The binder covers a largely helical surface of the formate dehydrogenase delta subunit from Marinobacter lipolyticus, where methionine, isoleucine and aromatic side chains form a hydrophobic patch with a polar rim. All structures and binding effects described here are inferred by computation, not observed in experiments.

Target sequence: MPKESTAHLVKMINQIAANCPYQDDPAAITQATTNHIHKFWAHSMKEDIVTYLEAGGEGLSPAAVEAIRALESRLRPAR

Starting design, a 74-residue minibinder: MLTIRVPLSELSRERAEEYKEALKDVENVSIEFDEGHAVITLKGFEDEFPNLTPAEIQWIRNTAELIVEFMKKQ

Here is the predicted structure of the unmutated complex.
Amino acid sequence: MPKESTAHLVKMINQIAANCPYQDDPAAITQATTNHIHKFWAHSMKEDIVTYLEAGGEGLSPAAVEAIRALESRLRPAR
Amino acid sequence: MLTIRVPLSELSRERAEEYKEALKDVENVSIEFDEGHAVITLKGFEDEFPNLTPAEIQWIRNTAELIVEFMKKQ
């Protein structure tokens, strides 16, 4: 089990992606989810969720995974 | 712009101030205090939605409230 705070972040991003008003457009879902996290999550939250995906990302929905991958490229362009 | 008011009985002043510090480099979110409440403001999302729909507004509000719940639970 991840830390409780990280487990909470997983639930949040799964909900964010699942509730996105672009239900038949996976690319739009990814973009909206990534933009939301980029704009409104504290830096430590963004780093935590990216690190969690790098460690395997258990429990993340496919849409959440794609959104975190897009977020990672914004946070860590030299990687 | 969108504002969420959270009673300090639900989100302690100390916790809200910790998050305000964590967000100081996040220009799209601010936290202020108004008699018994933390007042959380989200801004700058309208530029991504040129024809911002009620569904998009509700989604932004819902996702902002998830952040508030995260703050409350630590």

The binder's second helix lays W59, T63, L66, I67 and F70 across this patch. Its strands and loops gather around target K39 and F40, and its first helix reaches target A42. Each mutant is compared with the reference, the best design up to that point, which is initially the starting design.

## Mutant 1: A22E

A22E places a glutamate in the binder's first helix, where alanine only grazes target A42. The substitution is predicted to be neutral and is not kept. E22 forms a hydrogen bond to target S44, but at the edge of the interface this may be worth little more than the bonds to water it replaces.

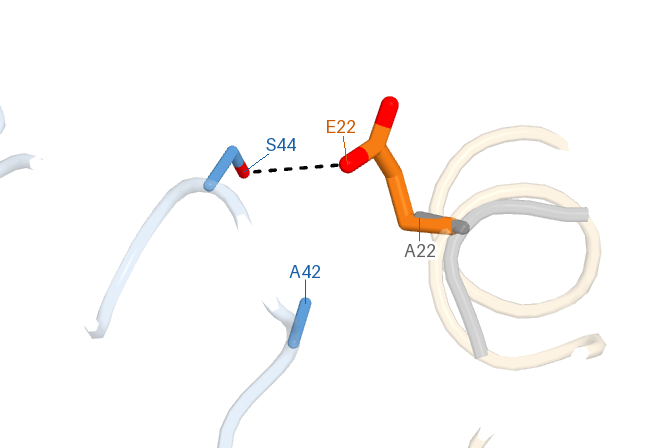
A22E beside target A42 and S44, with the old side chain in gray, the new one in orange and target residues in blue. Dashes in these pictures mark polar contacts in a single prediction; a bond that most other predictions lack is treated as absent in the text.

## Mutant 2: L23D and L66W

Two binder leucines change: L23 in the first helix, which rests on target A42, and L66 in the second, which lies against target M12 and Q15. Predicted affinity decreases, and both leucines stay.

D23 has no stable contact with the target. W66 keeps the leucine's partners and adds target I16 and N19, while binder K73 loses target H8. Trading a nonpolar contact for a charge at position 23 is a plausible cost, although the bulky tryptophan could also be responsible.

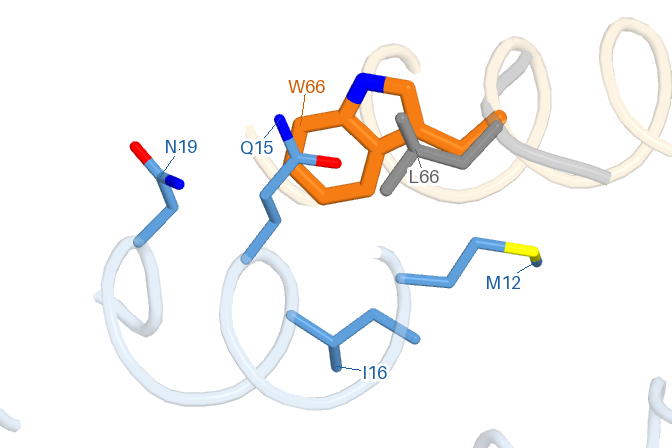
L66W with target M12, Q15, I16 and N19.

## Mutant 3: A55I

A55I enlarges a second-helix alanine that lies just within reach of target P21. Predicted affinity is essentially unchanged, so the reference stands. The isoleucine does settle against the proline, but this peripheral contact probably buries too little surface to matter.

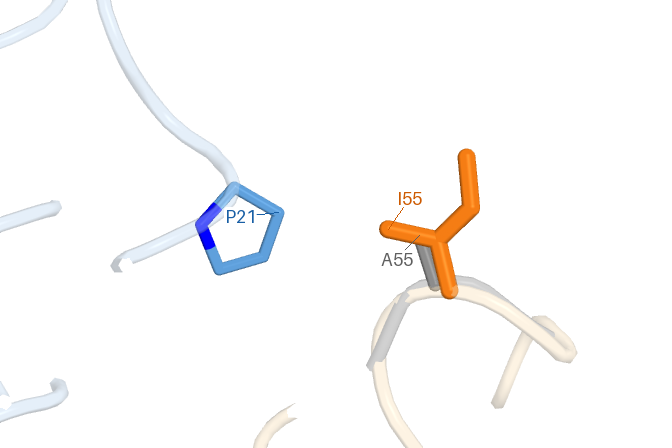
A55I next to target P21.

## Mutant 4: T63N

T63, in the middle of the binder's second helix, contacts target I16 and H36 and forms a hydrogen bond with the histidine. With asparagine in its place, the design is a better predicted binder and becomes the reference.

N63 touches the same two residues without the hydrogen bond, so the contacts do not explain the gain. One possibility is that asparagine, which lacks threonine's branch next to the backbone, fits this site more easily.

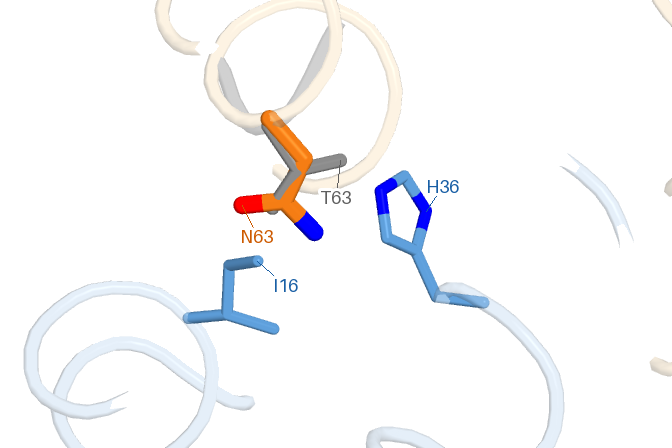
T63N with target I16 and H36.

## Mutant 5: K20I and L23F

Both substitutions fall in the binder's first helix, where K20 has no lasting target contact and L23 meets target A42. Predicted affinity increases, and both are carried forward.

F23 spans target W41, A42 and M45, whereas I20 still has no steady partner. Elsewhere, binder V26 gains contact with target F40, and binder Q74 forms a hydrogen bond to target H8. The aromatic ring plausibly covers the hydrophobic surface more fully than leucine does, but an indirect contribution from K20I cannot be separated out.

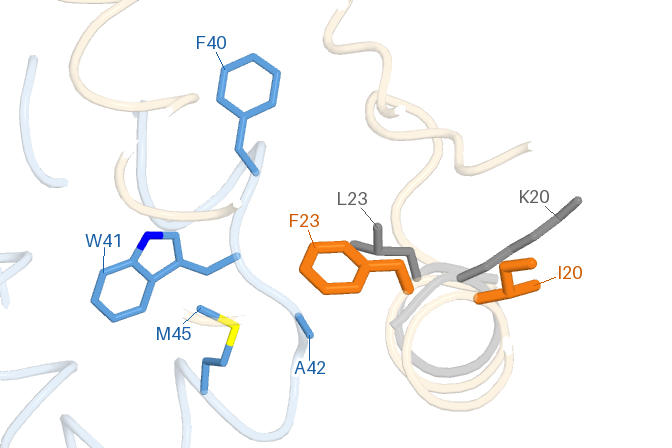
L23F and K20I, shown with target F40, W41, A42 and M45.

## Mutant 6: F70Y

F70Y adds a hydroxyl to a second-helix ring that sits among target S5, H8, L9, M12 and M45. The mutant is about as good a predicted binder as the reference and is not adopted. Tyrosine contacts the same residues, suggesting that the ring does the work and the hydroxyl is merely accommodated.

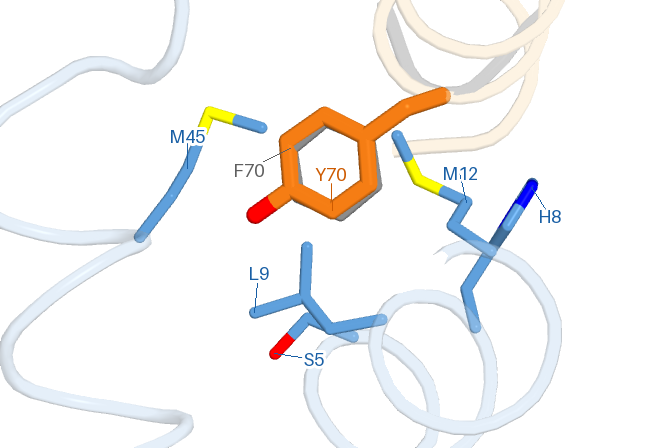
F70Y among target S5, H8, L9, M12 and M45.

## Mutant 7: F23I and Q74A

F23I removes the ring that covers target W41, A42 and M45. Q74A shortens the binder's last residue, which touches target S5 and forms a hydrogen bond to target H8. Predicted affinity is much lower, and the pair is discarded.

I23 retains only target A42, and A74 makes no stable contact. Binder V26 leaves target F40, while binder Y19 gains a hydrogen bond to the F40 backbone and a contact with target M45. These gains apparently cannot offset losses at two separate parts of the interface, though each substitution's share is unknown.

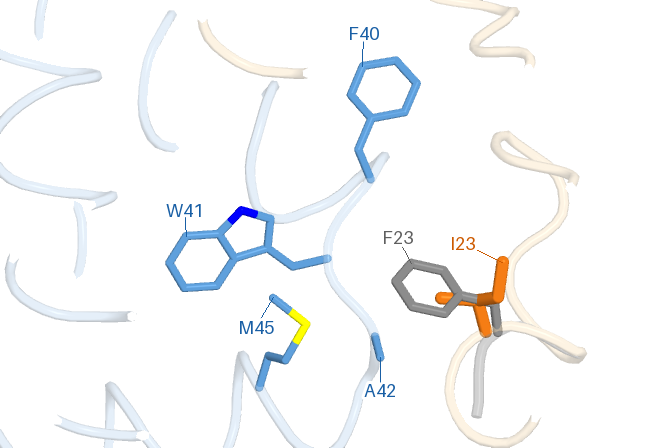
F23I with target F40, W41, A42 and M45.

## Mutant 8: N63T

N63T restores the original threonine where the binder's asparagine lies against target I16 and H36. The reversion is predicted to be deleterious, and N63 stays. Threonine recovers its hydrogen bond to H36, yet again fares worse than asparagine, which suggests that side-chain shape matters more here than that bond.

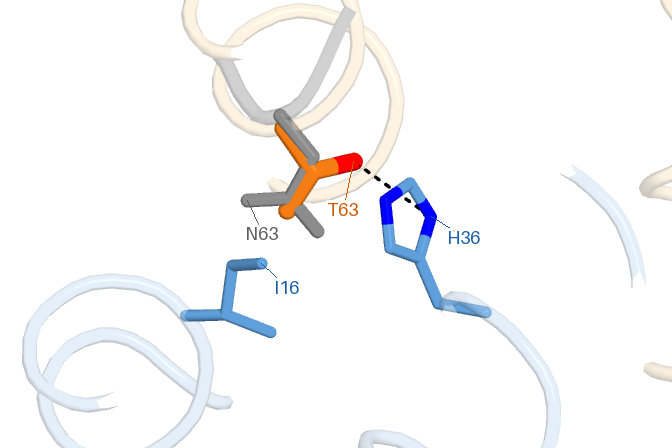
N63T beside target I16 and H36.

## Mutant 9: N63T and F70Y

This mutant combines two second-helix substitutions, at N63, which faces target I16 and H36, and at F70, which contacts target S5, H8, L9, M12 and M45. It is a poorer predicted binder and is set aside.

Both new residues keep those neighbors, with no hydrogen bond from T63 this time. Because F70Y alone is neutral on this reference and N63T alone is unfavorable, the threonine is the likely cause.

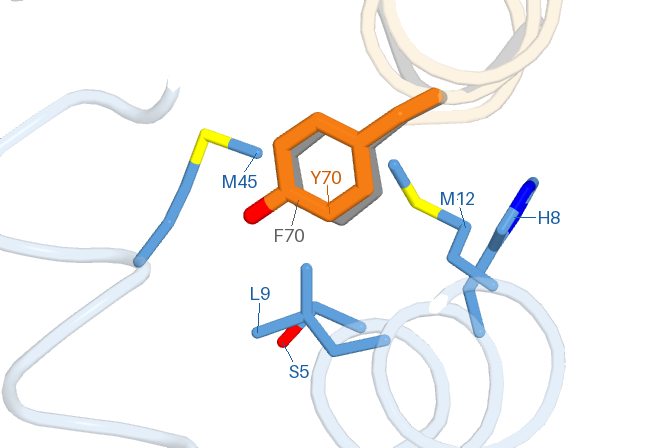
F70Y in the double mutant, with target S5, H8, L9, M12 and M45.

## Mutant 10: E18R

E18R reverses the charge of a first-helix residue that has no persistent contact with the target. Predicted affinity is higher, making this mutant the new reference.

R18 makes no steady contact either. The gains appear at binder Q74, which now lies against target H8 and adds a hydrogen bond to the backbone of target S5. Longer-range electrostatics or a small shift in how the binder sits could be involved, but no direct contact of the arginine explains the result.

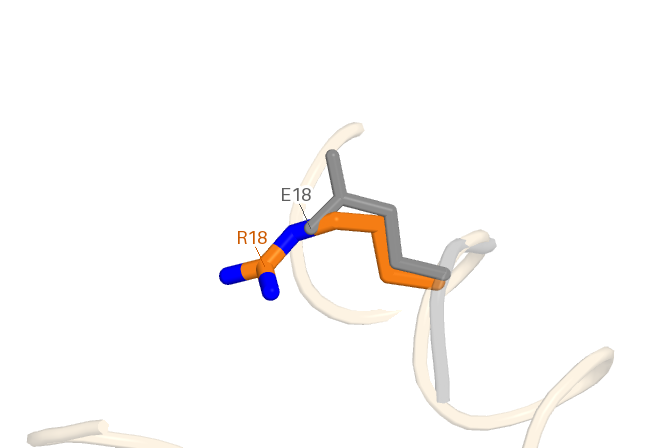
E18R, with no target residue near enough to be drawn.

## Mutant 11: G44D and Q74Y

Binder G44, in a loop, forms a backbone hydrogen bond to target K39. Binder Q74 lies along target E4, S5 and H8, with hydrogen bonds to the S5 backbone and to H8. Introducing G44D and Q74Y lowers predicted affinity, and neither is kept.

D44 preserves the backbone bond. Y74 keeps the same neighbors but exchanges the glutamine's hydrogen bonds for one to the backbone of target E4. The cost may come from that exchange, from losing glycine's flexibility in the loop, or from both.

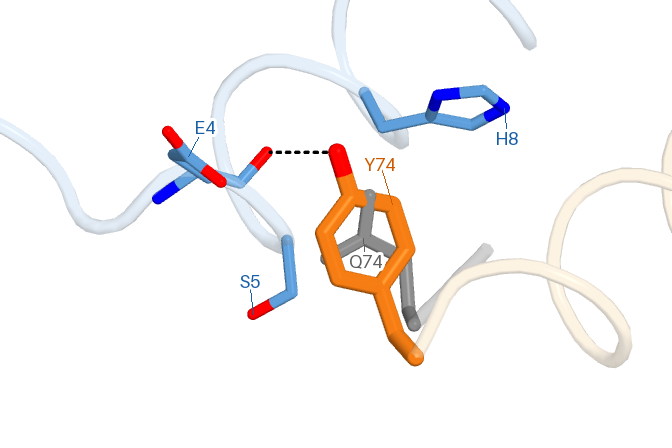
Q74Y with target E4, S5 and H8.

## Mutant 12: A22I and K43R

These substitutions alter two marginal binder positions: A22, which brushes target A42, and the loop residue K43, which brushes target F40. Together they are predicted to be neutral, and the reference is unchanged.

I22 only skims target A42 and S44, and R43 remains at the fringe of F40. Binder F23 shifts, gaining target M45, which it does not steadily touch in the current reference, and losing target W41. Neither larger side chain appears to add much interface.

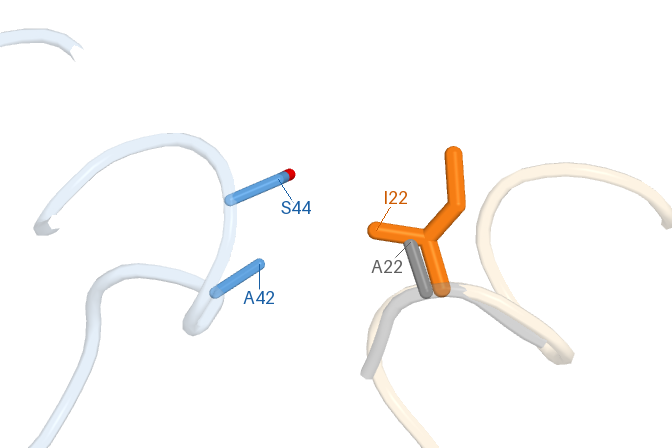
A22I near target A42 and S44.

## Mutant 13: F49M

F49M replaces a binder loop phenylalanine that makes only glancing contact with target Y22. Predicted affinity stays about the same, and F49 is retained.

Methionine is just as loosely associated with Y22. Binder F23 picks up target M45, while binder E48 no longer packs closely against target N35 and K39. Position 49 seems to contribute little directly with either side chain.

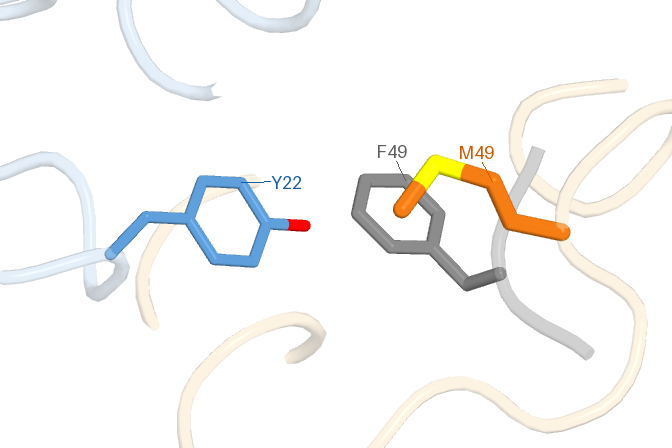
F49M near target Y22.

## Mutant 14: F70Y

F70Y is now made in the reference carrying R18, where F70 still contacts target S5, H8, L9, M12 and M45. There is no appreciable change in predicted affinity, and phenylalanine stays. Y70 reproduces those contacts, consistent with a site that accepts either ring.

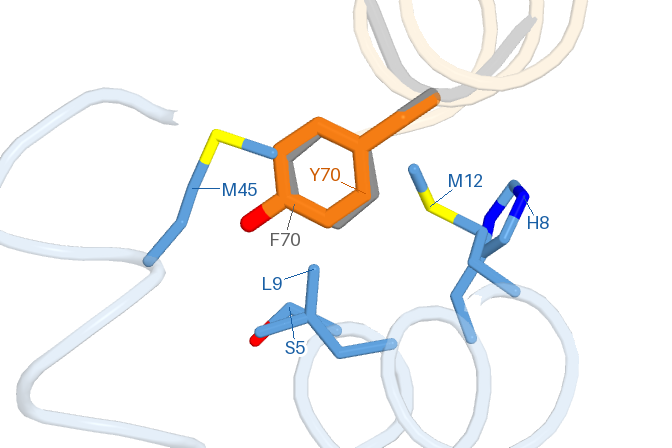
F70Y against target S5, H8, L9, M12 and M45.

## Mutant 15: L42W

L42W puts a much larger side chain on the binder's third strand, where leucine rests against target F40. The result is a comparable predicted binder, which is not carried forward.

W42 also contacts only F40, while binder F23 gains target M45 and binder L66 gains target I16. Several binder residues already surround F40, which may leave little for a larger ring to bury.

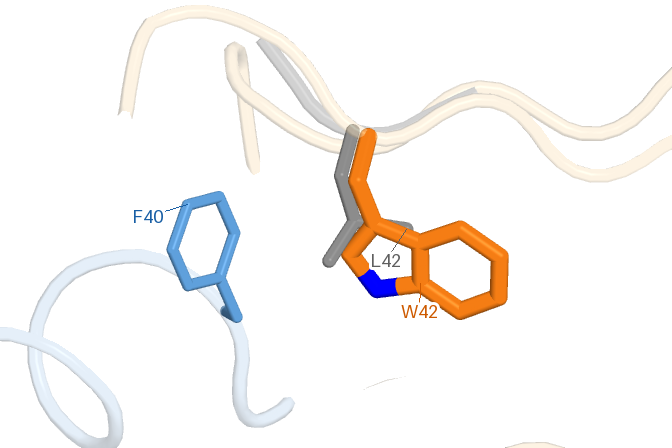
L42W beside target F40.

## Mutant 16: N63T and I67M

The two positions lie a turn apart on the binder's second helix, with N63 against target I16 and H36, and I67 against target F40 and W41. The combination is predicted to be deleterious and is dropped.

T63 keeps the asparagine's partners, whereas M67 holds target W41 and trades F40 for M45. The earlier results with threonine make N63T a likely contributor, but this mutant does not isolate the effect of methionine.

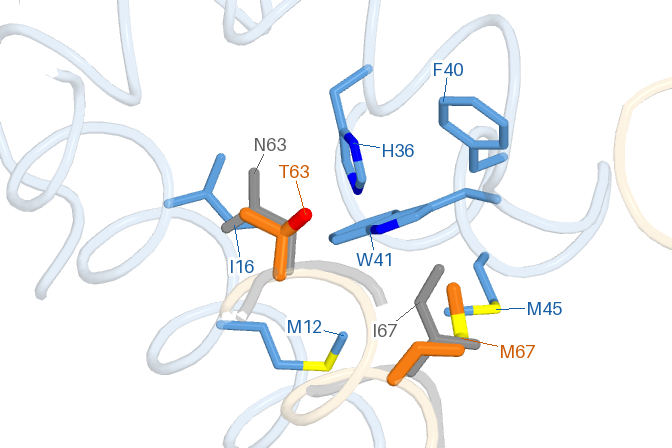
I67M and N63T with target M12, I16, H36, F40, W41 and M45.

## Mutant 17: L42I and K73A

L42I reshapes the strand residue touching target F40, and K73A truncates a second-helix lysine that lies against target H8. Predicted affinity is lower, so the reference remains.

I42 still contacts F40, but A73 scarcely reaches H8, and binder Q74 loses its hydrogen bonds to target S5 and H8. Binder N28 also loses target K39, although binder F23 gains target M45. A loosened binder C-terminus is a reasonable explanation, but L42I may share the cost.

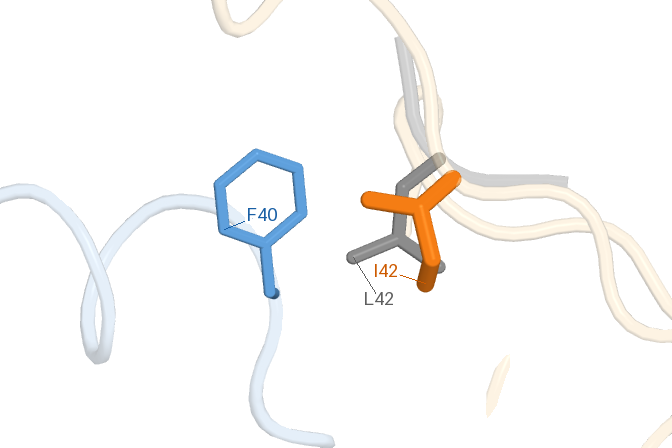
L42I beside target F40.

## Mutant 18: I67M and F70Y

Binder I67 contacts target F40 and W41, and binder F70 contacts target S5, H8, L9, M12 and M45. With I67M and F70Y together, predicted affinity is about level with the reference, and neither is adopted.

M67 only grazes target M12 and F40, and Y70 keeps all the ring's partners except S5. Binder W59 gains target H36, while binder V26 loses target F40. The contacts do not clearly explain why looser packing is tolerated, but the result supports threonine as the main liability in mutant 16.

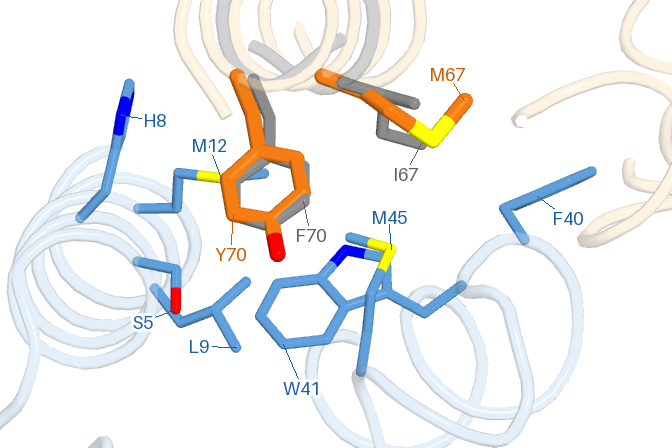
F70Y and I67M with target S5, H8, L9, M12, F40, W41 and M45.

## The final design

The best design is mutant 10, which carries E18R, K20I, L23F and T63N. It is a far better predicted binder than the starting design, and its interface is modelled with confidence.

Final sequence: MLTIRVPLSELSRERAERYIEAFKDVENVSIEFDEGHAVITLKGFEDEFPNLTPAEIQWIRNNAELIVEFMKKQ

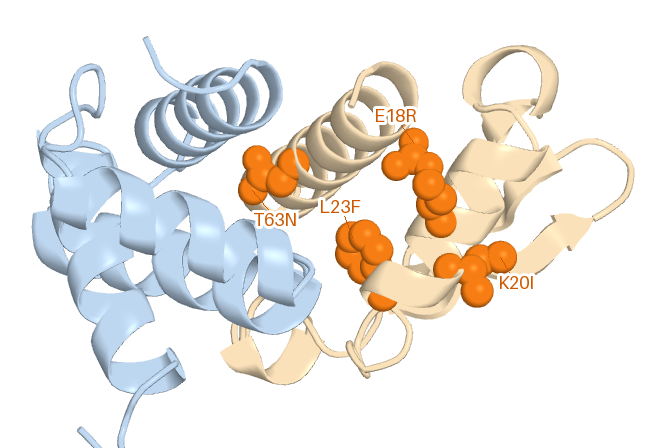
The final complex, with the target in pale blue, the binder in pale orange and the side chains that differ from the start as orange spheres.

## What the target wants from a binder

The predictions favor a helix that lays large nonpolar side chains across the hydrophobic patch. Binder W59 covers target I16, N19, C20, P21 and A32, L66 meets target M12 and Q15, and I67 meets target F40 and W41. At position 70, facing target L9, M12 and M45, phenylalanine and tyrosine serve about equally. At position 63, asparagine is preferred to threonine, even when threonine forms a hydrogen bond to target H36.

Beside this helix, the favored designs have an aromatic F23 over target W41 and A42, and they surround target F40 with binder V26, N28, V29, L42 and F45. Polar groups line the rim: binder E48 forms a salt bridge with target K39, E56 bonds to target Y22, and the long side chains of K73 and Q74 engage target H8. W59, E48 and E56 are never varied, so their importance is inferred from contacts alone. R18 is favored without a steady target contact, and I20 is supported only in combination with F23.

The predictions argue against threonine at position 63 and, on the evidence of paired substitutions only, against aspartate or isoleucine at 23, alanine at 73, and alanine or tyrosine at 74. L66W, G44D and L42I likewise occur only in poorer predicted binders. Extra bulk at positions 22, 42 or 55, or an added peripheral hydrogen bond from position 22, brings no predicted gain.